# Fitting a minibinder to a STAS/SEC14 domain

## The starting design

The target is a STAS/SEC14 domain-containing protein from Oceanicoccus sagamiensis.

Target sequence: MLKLKPPKLVVLMSIKSVWESKHQLYNLYLGKVGVDDLIEATLHFSGSAKADDLHTIICDWTLADIADMTVADLDRLVAHVGAWAKTSPDVKQAVVMPGDESRQGLASMYGFLSDNLPWQVEVFASLEEARAWLDA

Starting binder: MRVYREKVSLEELKEKLKELGLLEYVEDPEEWDEDTSAFVRVKNEDGDTIKAIIFAFDGEFILIIEIPVN

Here is the predicted structure of the unmutated complex.
């Protein structure tokens, strides 16, 4: 049986990404991730040749500190995600955001702001639920 | 499925991946730079998939394991 260590709060900011297949991108956000970092990542992937085959994105915020993220930040992010969605429209985006009401509220606001985009955006408390949704 | 996340040393990474039958699918983790990652999977005898996502991070690794549960 795999022995587990307690989760650690990551103090260094990082966005780690891996392609799980040619169609699915997994993103892990570590530490205090700012909106400029998110926009840079959005521009990077939207400009990638791999974006032509993209159908599912998992955005895993389990280890991230979002205390400084604002609605204005989300508006800026959604504008760039919207531009990406015009060129890669057939995408399901699963946002994994466990935690308290503040974290859940921010994730729900992103879902609301992205509601007019062609992507199907859903928010989950766990990676397990996100995987189940994407596999359905 | 249950998901486990932890930061591990190289030795711990190899040990955990070996326990899950995933080690042979991860190439030379001792040589990874901070931009290196892997997604690996194996099916057990019951047909269930065990998955690992591995990121180089901060001189160590972030290991995410997805194990089926019944």
């Amino acid at each position: 049986m795999l022995k587990l260590k307690p989760p650690k709060l990551v103090v260094l900011m990082s966005i780690k990404s891996v392609w799980e297949s040619k169609h699915q991108l997994y993103n892990l956000y570590l530490g205090k991730v700012g909106v400029d970092d998110l926009i840079e990542a959005t521009l990077h992937f939207s400009g990638s040749a791999k974006a032509d085959d993209l159908h599912t994105i998992i955005c895993d915020w389990t280890l991230a500190d979002i205390a400084d993220m604002t609605v204005a930040d989300l508006d800026r992010l959604v504008a760039h995600v919207g531009a990406w969605a015009k060129t890669s429209p057939d995408v399901k985006q699963a946002v994994v955001m466990p935690g308290d009401e503040s974290r859940q509220g921010l994730a729900s606001m992103y879902g609301f702001l992205s509601d007019n985009l062609p992507w199907q955006v859903e928010v989950f408390a766990s990676l397990e639920e996100a995987r189940a949704w994407l596999d359905a | 499925m249950r998901v486990y996340r932890e930061k591990v040393s190289l030795e711990e990474l190899k040990e955990k991946l070996k326990e899950l039958g995933l080690l042979e699918y991860v190439e030379d983790p001792e040589e990874w730079d901070e931009d290196t990652s892997a997604f690996v999977r194996v099916k057990n005898e019951d047909g269930d998939t065990i998955k690992a996502i591995i990121f180089a991070f901060d001189g160590e690794f972030i290991l995410i394991i997805e194990i089926p549960v019944n």

This 70-residue minibinder lays its strands against the target's strands and reaches a helix carrying target Leu127, Glu128 and Arg131. All structures and outcomes here come from computational prediction, not measurement. Each variant is built from and compared with the reference, the best design so far. Substitutions are always in the binder.

## The central strands

Consider arginine in place of Lys7, tyrosine for Phe39 and leucine for Phe57. Lys7 has no stable contact, Phe39 touches target Glu20, and Phe57 lies against target Leu12, Ser14, Lys16 and Leu30. Does predicted binding rise, fall or hold?

Result: It falls. Tyr39 preserves its contact, but Leu57 retains only target Leu30. That lost packing may outweigh a new salt bridge from binder Glu34 to target Lys16.

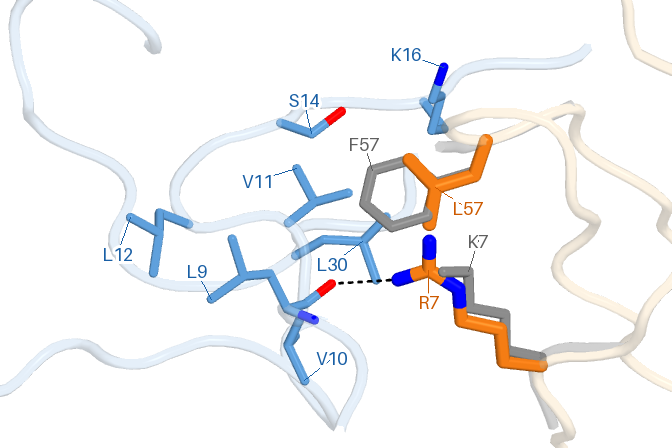
Leucine at 57 and arginine at 7, with target Leu12, Lys16 and Leu30; old side chains are gray, new ones orange and target residues blue. Here and below, any dashes link polar atoms that lie close in one sampled model; the description keeps to bonds found in a majority of the models.

Describe the predicted effect of phenylalanine in place of Tyr4, aspartate for Ser37, tryptophan for Phe39 and lysine for Phe55. Tyr4 lacks stable contacts, Ser37 hydrogen-bonds to the backbone of target Ser17, and Phe39 meets target Glu20. Phe55 covers target Lys16, Ser17, Val18, Tyr26 and Leu28.

Result: Predicted affinity drops sharply. The binder shifts, with Trp39 against target His44 and Phe45, Asp37 salt-bridged to target Lys50, and Lys55 disengaged. A charge probably suits the largely nonpolar site of Phe55 poorly.

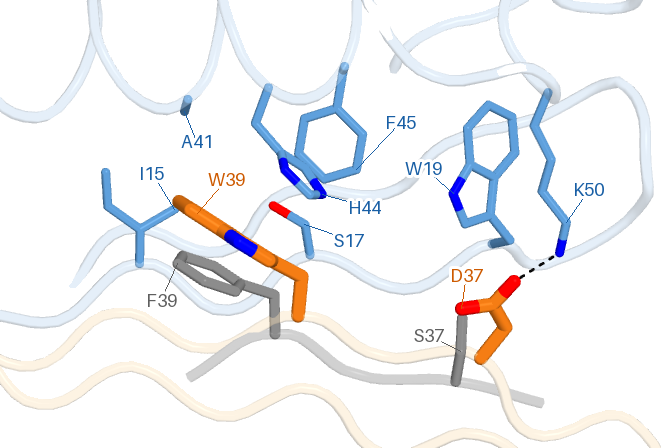
Tryptophan at 39 and aspartate at 37, with target Trp19, Phe45 and Lys50 and the reference overlaid on the new pose.

You need a binder that at least matches the reference. Does glutamine in place of Ala38, with tyrosine for Phe39, arginine for Lys51 and aspartate for Phe57, qualify? Ala38 grazes target Val18, Phe39 meets target Glu20, Lys51 is near target Arg131, and Phe57 spans target Leu12 to Leu30.

Result: Yes, it is predicted to surpass the reference and replaces it. Asp57 forms a salt bridge with target Lys16, Arg51 rests against target Arg131 despite their like charges, and binder Ile62 now meets target Leu28 and Leu30. The charge pair plausibly compensates for the lost ring, though no substitution is isolated.

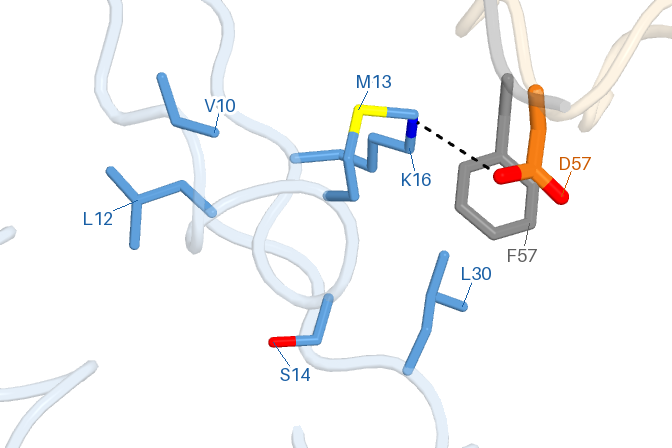
Aspartate at 57, with target Ser14, Lys16 and Leu30.

## Across the sheet and its edges

Consider isoleucine in place of Arg5, leucine for Ile53, tryptophan for Phe55 and serine for Glu66. Arg5 and Glu66 form salt bridges with target Asp60 and Arg131 respectively, while Ile53 and Phe55 share target Tyr26. Which way does predicted binding move?

Result: Down. The binder repositions, putting Leu53 and Trp55 against target His44. Losing both salt bridges or enlarging the central ring could be responsible.

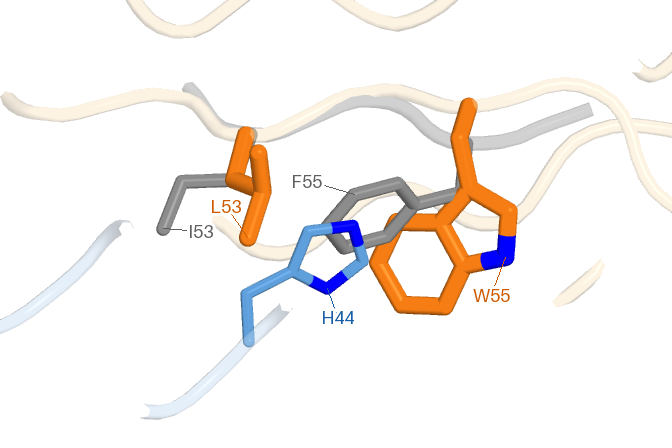
Tryptophan at 55 and leucine at 53, with target His44 and the reference overlaid on the new pose.

How does predicted affinity respond to tryptophan in place of both Asp35, a loop residue without stable contacts, and Ile62, which touches target Leu28 and Leu30?

Result: It falls. Trp35 reaches target Lys8 and Val11, and Trp62 trades target Leu28 for Leu63. Binder Val3 loses its backbone hydrogen bond to target Glu128, and binder Ile64 leaves target Tyr26, suggesting that the added bulk disturbs the fit.

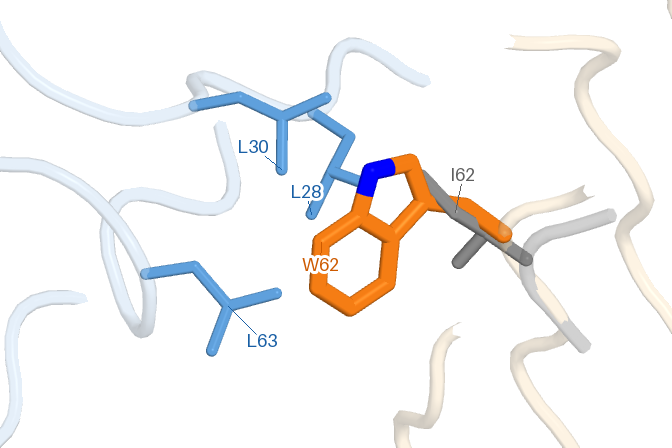
Tryptophan at 62, with target Leu28, Leu30 and Leu63.

Does threonine in place of Tyr4, with tyrosine for Arg5, at least match the reference? Tyr4 has no stable contact; Arg5 pairs with target Asp60 and touches target Thr62 and Leu63.

Result: Yes, predicted binding improves, making this the reference. Tyr5 lies against the same residues and hydrogen-bonds to target Asp60 and Thr62. Since Thr4 stays out of contact, the ring and hydroxyl of Tyr5 are the likelier cause.

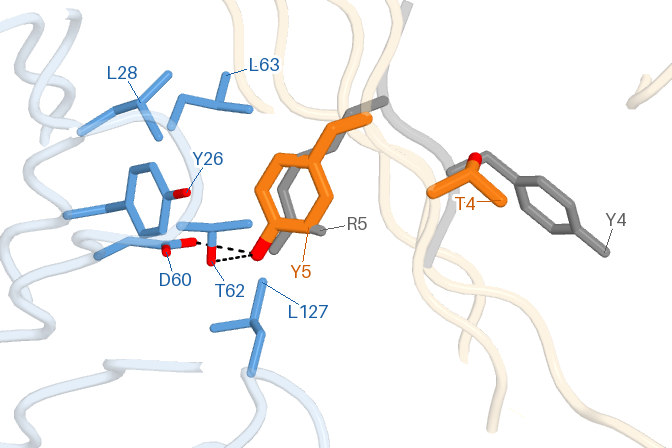
Tyrosine at 5 and threonine at 4, with target Asp60, Thr62 and Leu63.

Consider phenylalanine in place of Ser37, alanine for Tyr39 and leucine for Ile53. Ser37 touches target Val18, Tyr39 target Val18 and Glu20, and Ile53 target Tyr26. Is predicted binding raised, lowered or preserved?

Result: Greatly lowered. Phe37 and Leu53 keep their partners, but Ala39 only brushes target Val18. Removing the ring at 39 probably leaves that surface poorly covered.

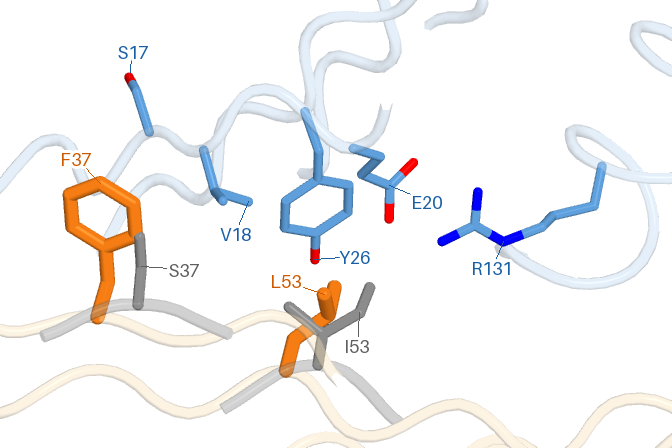
Leucine at 53 and phenylalanine at 37, with target Val18, Glu20 and Tyr26.

Describe the predicted effect of tyrosine in place of Met1, leucine for Tyr5 and methionine for Ile62. Met1 touches target Glu128, Tyr5 bonds to target Asp60 and Thr62, and Ile62 meets target Leu28 and Leu30.

Result: Predicted affinity falls steeply. Leu5 cannot form side-chain hydrogen bonds and keeps only target Leu63, while Tyr1 and Met62 make glancing contacts. The loosening appears widespread, as binder Ile64 also leaves target Leu28.

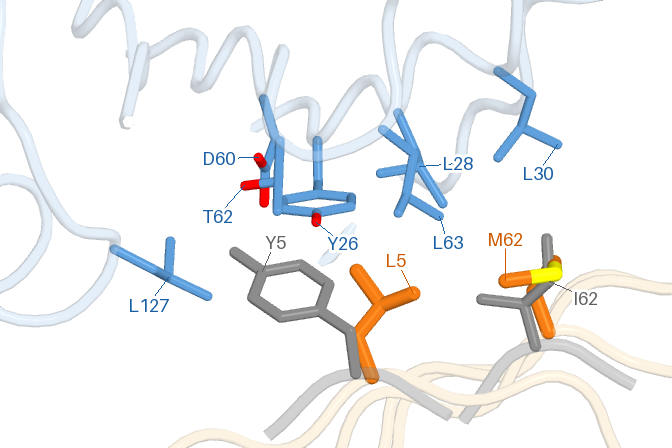
Leucine at 5 and methionine at 62, with target Leu28, Asp60, Thr62 and Leu63.

## The first and third strands

Does lysine in place of Val3, with aspartate for Phe55, hold the reference's level? Val3 sits against target Leu127 and Glu128, and Phe55 against the patch around target Val18, Tyr26 and Leu28.

Result: No, it is predicted to fall far short. In an altered pose, Lys3 has no stable partner and Asp55 grazes target His44. Both charges replace nonpolar packing, and burying them would probably be costly.

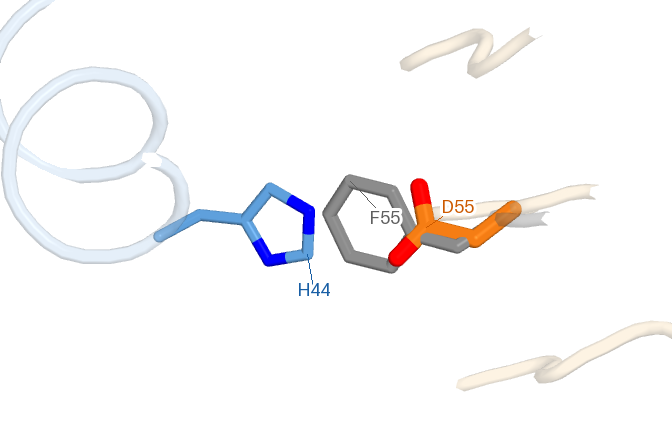
Aspartate at 55, with target His44 and the reference overlaid on the new pose.

Consider glutamine in place of Tyr5 and glutamate for Phe55, the rings at target Asp60 and Tyr26 respectively. What happens to predicted binding?

Result: It weakens greatly. The binder moves, leaving Gln5 unengaged and Glu55 hydrogen-bonded to target His44. Flexible polar chains seem unable to replace these broad aromatic surfaces.

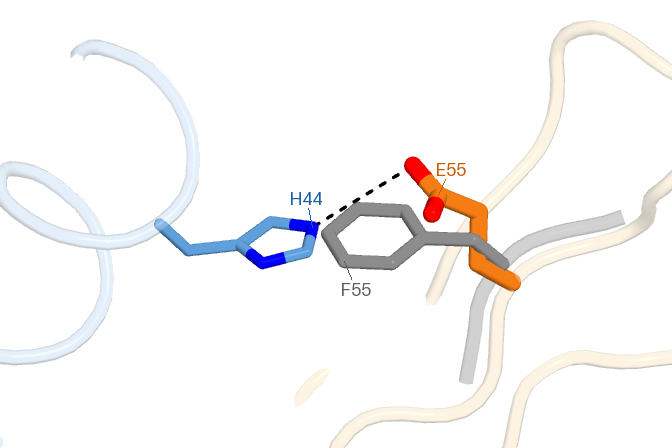
Glutamate at 55, with target His44 and the reference overlaid on the new pose.

Describe the predicted effect of isoleucine in place of Tyr5, Tyr39 and Arg51, whose partners include target Asp60, Val18 and Arg131 respectively.

Result: Predicted affinity drops markedly. Ile5 keeps only target Thr62, Ile39 only target Glu20, and Ile51 no stable contact. These shorter side chains probably lack the reach, so relieving the like-charge pairing at 51 brings no net benefit.

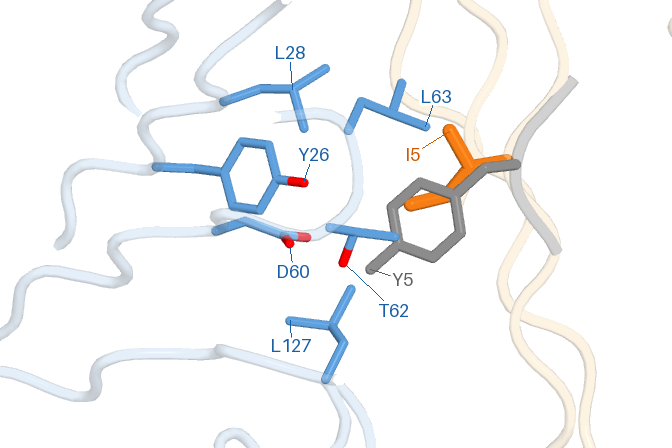
Isoleucine at 5, with target Asp60, Thr62 and Leu63.

Does isoleucine in place of Tyr5, with tyrosine for Ile53, glutamate for Ala56 and valine for Ile64, match the reference? Tyr5 bonds to target Asp60 and Thr62, both isoleucines touch target Tyr26, and Ala56 makes a backbone hydrogen bond to target Lys16.

Result: No, predicted binding is much weaker. Tyr53 adds hydrogen bonds to target Glu20 and Arg131, and Glu56 keeps the backbone bond. However, Ile5 loses its hydrogen bonds and Val64 scarcely reaches the target, which probably costs more.

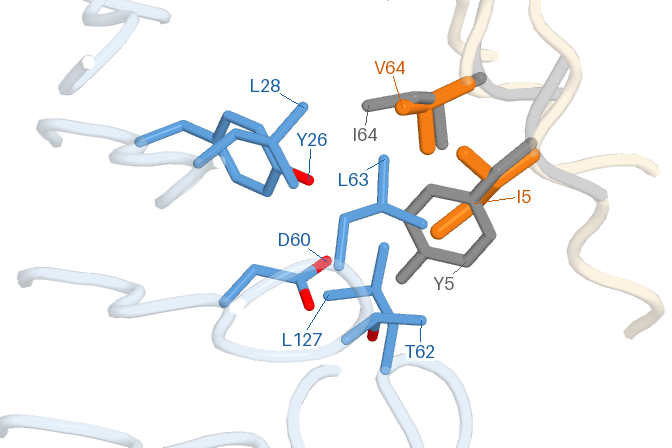
Isoleucine at 5 and valine at 64, with target Tyr26, Leu28 and Thr62.

## The periphery and the sheet

Consider alanine in place of helical Pro29, lysine for strand residue Arg41 and asparagine for loop residue Asp46. None has a stable target contact. Does predicted binding rise, fall or hold?

Result: It rises, and this variant becomes the reference. The new residues also make no stable contact, so the interface does not explain the gain.

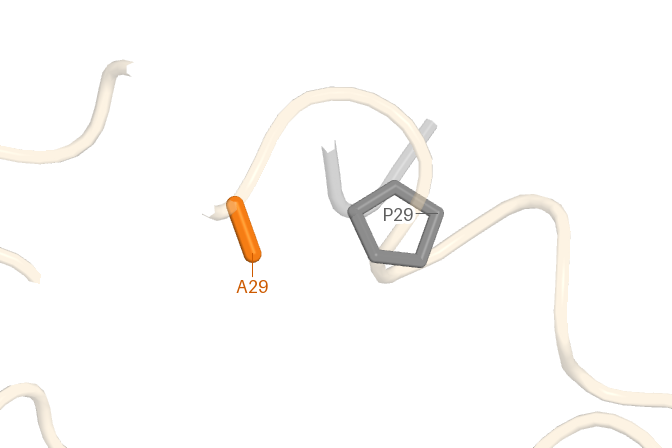
Alanine at 29, with no target residue close enough to draw.

Describe the predicted effect of alanine in place of Tyr5, valine for Ile53, arginine for Phe55 and asparagine for Glu66. Their partners include target Asp60, Tyr26, Leu28 and Arg131 respectively.

Result: Predicted affinity falls heavily, and no reliable bound arrangement emerges. Removing two rings and a salt bridge together probably leaves too little to position the binder.

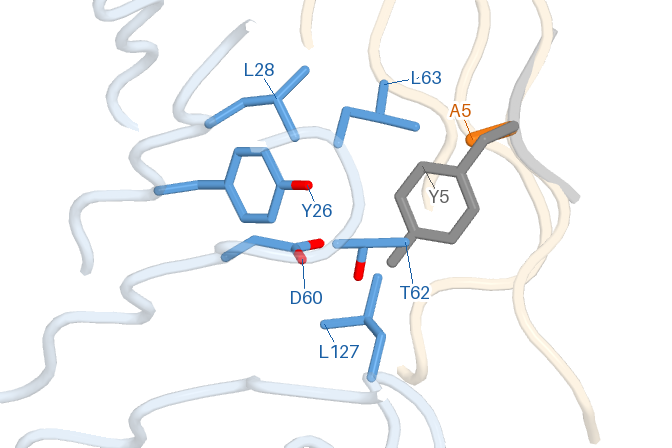
Alanine at 5, with target Asp60, Thr62 and Leu63 and the variant overlaid on the reference pose.

Does isoleucine in place of Tyr5, with phenylalanine for Tyr39, meet the reference's standard? Tyr5 bonds to target Asp60 and Thr62; Tyr39 covers target Val18 and Glu20.

Result: No, it is predicted to fall short. Phe39 keeps both partners, whereas Ile5 merely touches target Thr62 and binder Ile64 leaves target Leu28. This points to position 5 as the main loss.

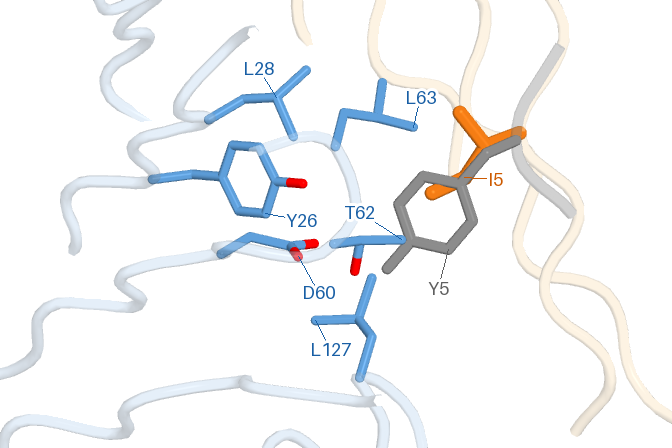
Isoleucine at 5, with target Leu28, Asp60 and Thr62.

Consider threonine in place of Ser37, which hydrogen-bonds to the backbone of target Ser17, and methionine for Ile64, which touches target Tyr26 and Leu28. Where does predicted binding go?

Result: Down. Thr37 touches target Val18 but lacks the hydrogen bond, and Met64 turns to target Leu127. Either loss may matter, despite added packing by binder Tyr5 and Ile53.

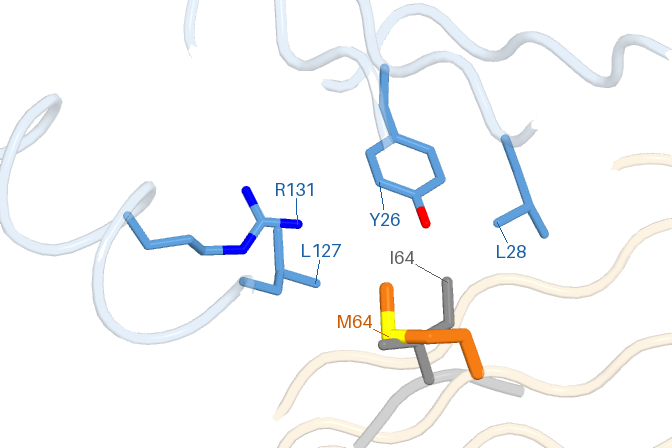
Methionine at 64, with target Tyr26, Leu28 and Leu127.

## What the target wants

The best design carries Thr4, Tyr5, Ala29, Gln38, Tyr39, Lys41, Asn46, Arg51 and Asp57. It is predicted to bind far better than the start, with a confidently modelled interface.

Final binder: MRVTYEKVSLEELKEKLKELGLLEYVEDAEEWDEDTSQYVKVKNENGDTIRAIIFADDGEFILIIEIPVN

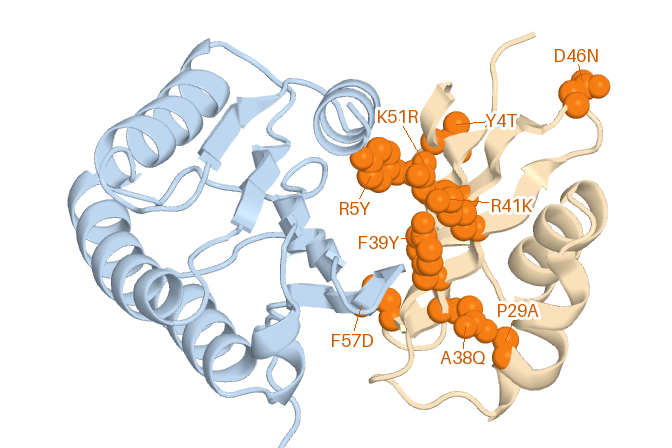
The final complex, with the target pale blue, the binder pale orange and substituted side chains as orange spheres.

Because substitutions came in groups, individual preferences remain inferences. The predictions favor Phe55, supported by Ile53, Ile62 and Ile64, over the nonpolar patch formed by target Val18, Tyr26, Leu28 and Leu30. They favor Tyr5 for both packing and hydrogen bonding at target Asp60 and Thr62, a ring at 39, Val3 against the target helix, and Ser37 at the target backbone. At the edges, acidic Asp57 and Glu66 suit target Lys16 and Arg131.

The predictions disfavor charge or extra bulk at 55, aliphatic side chains at 5, shrinking position 39, and replacing the isoleucines at 62 and 64.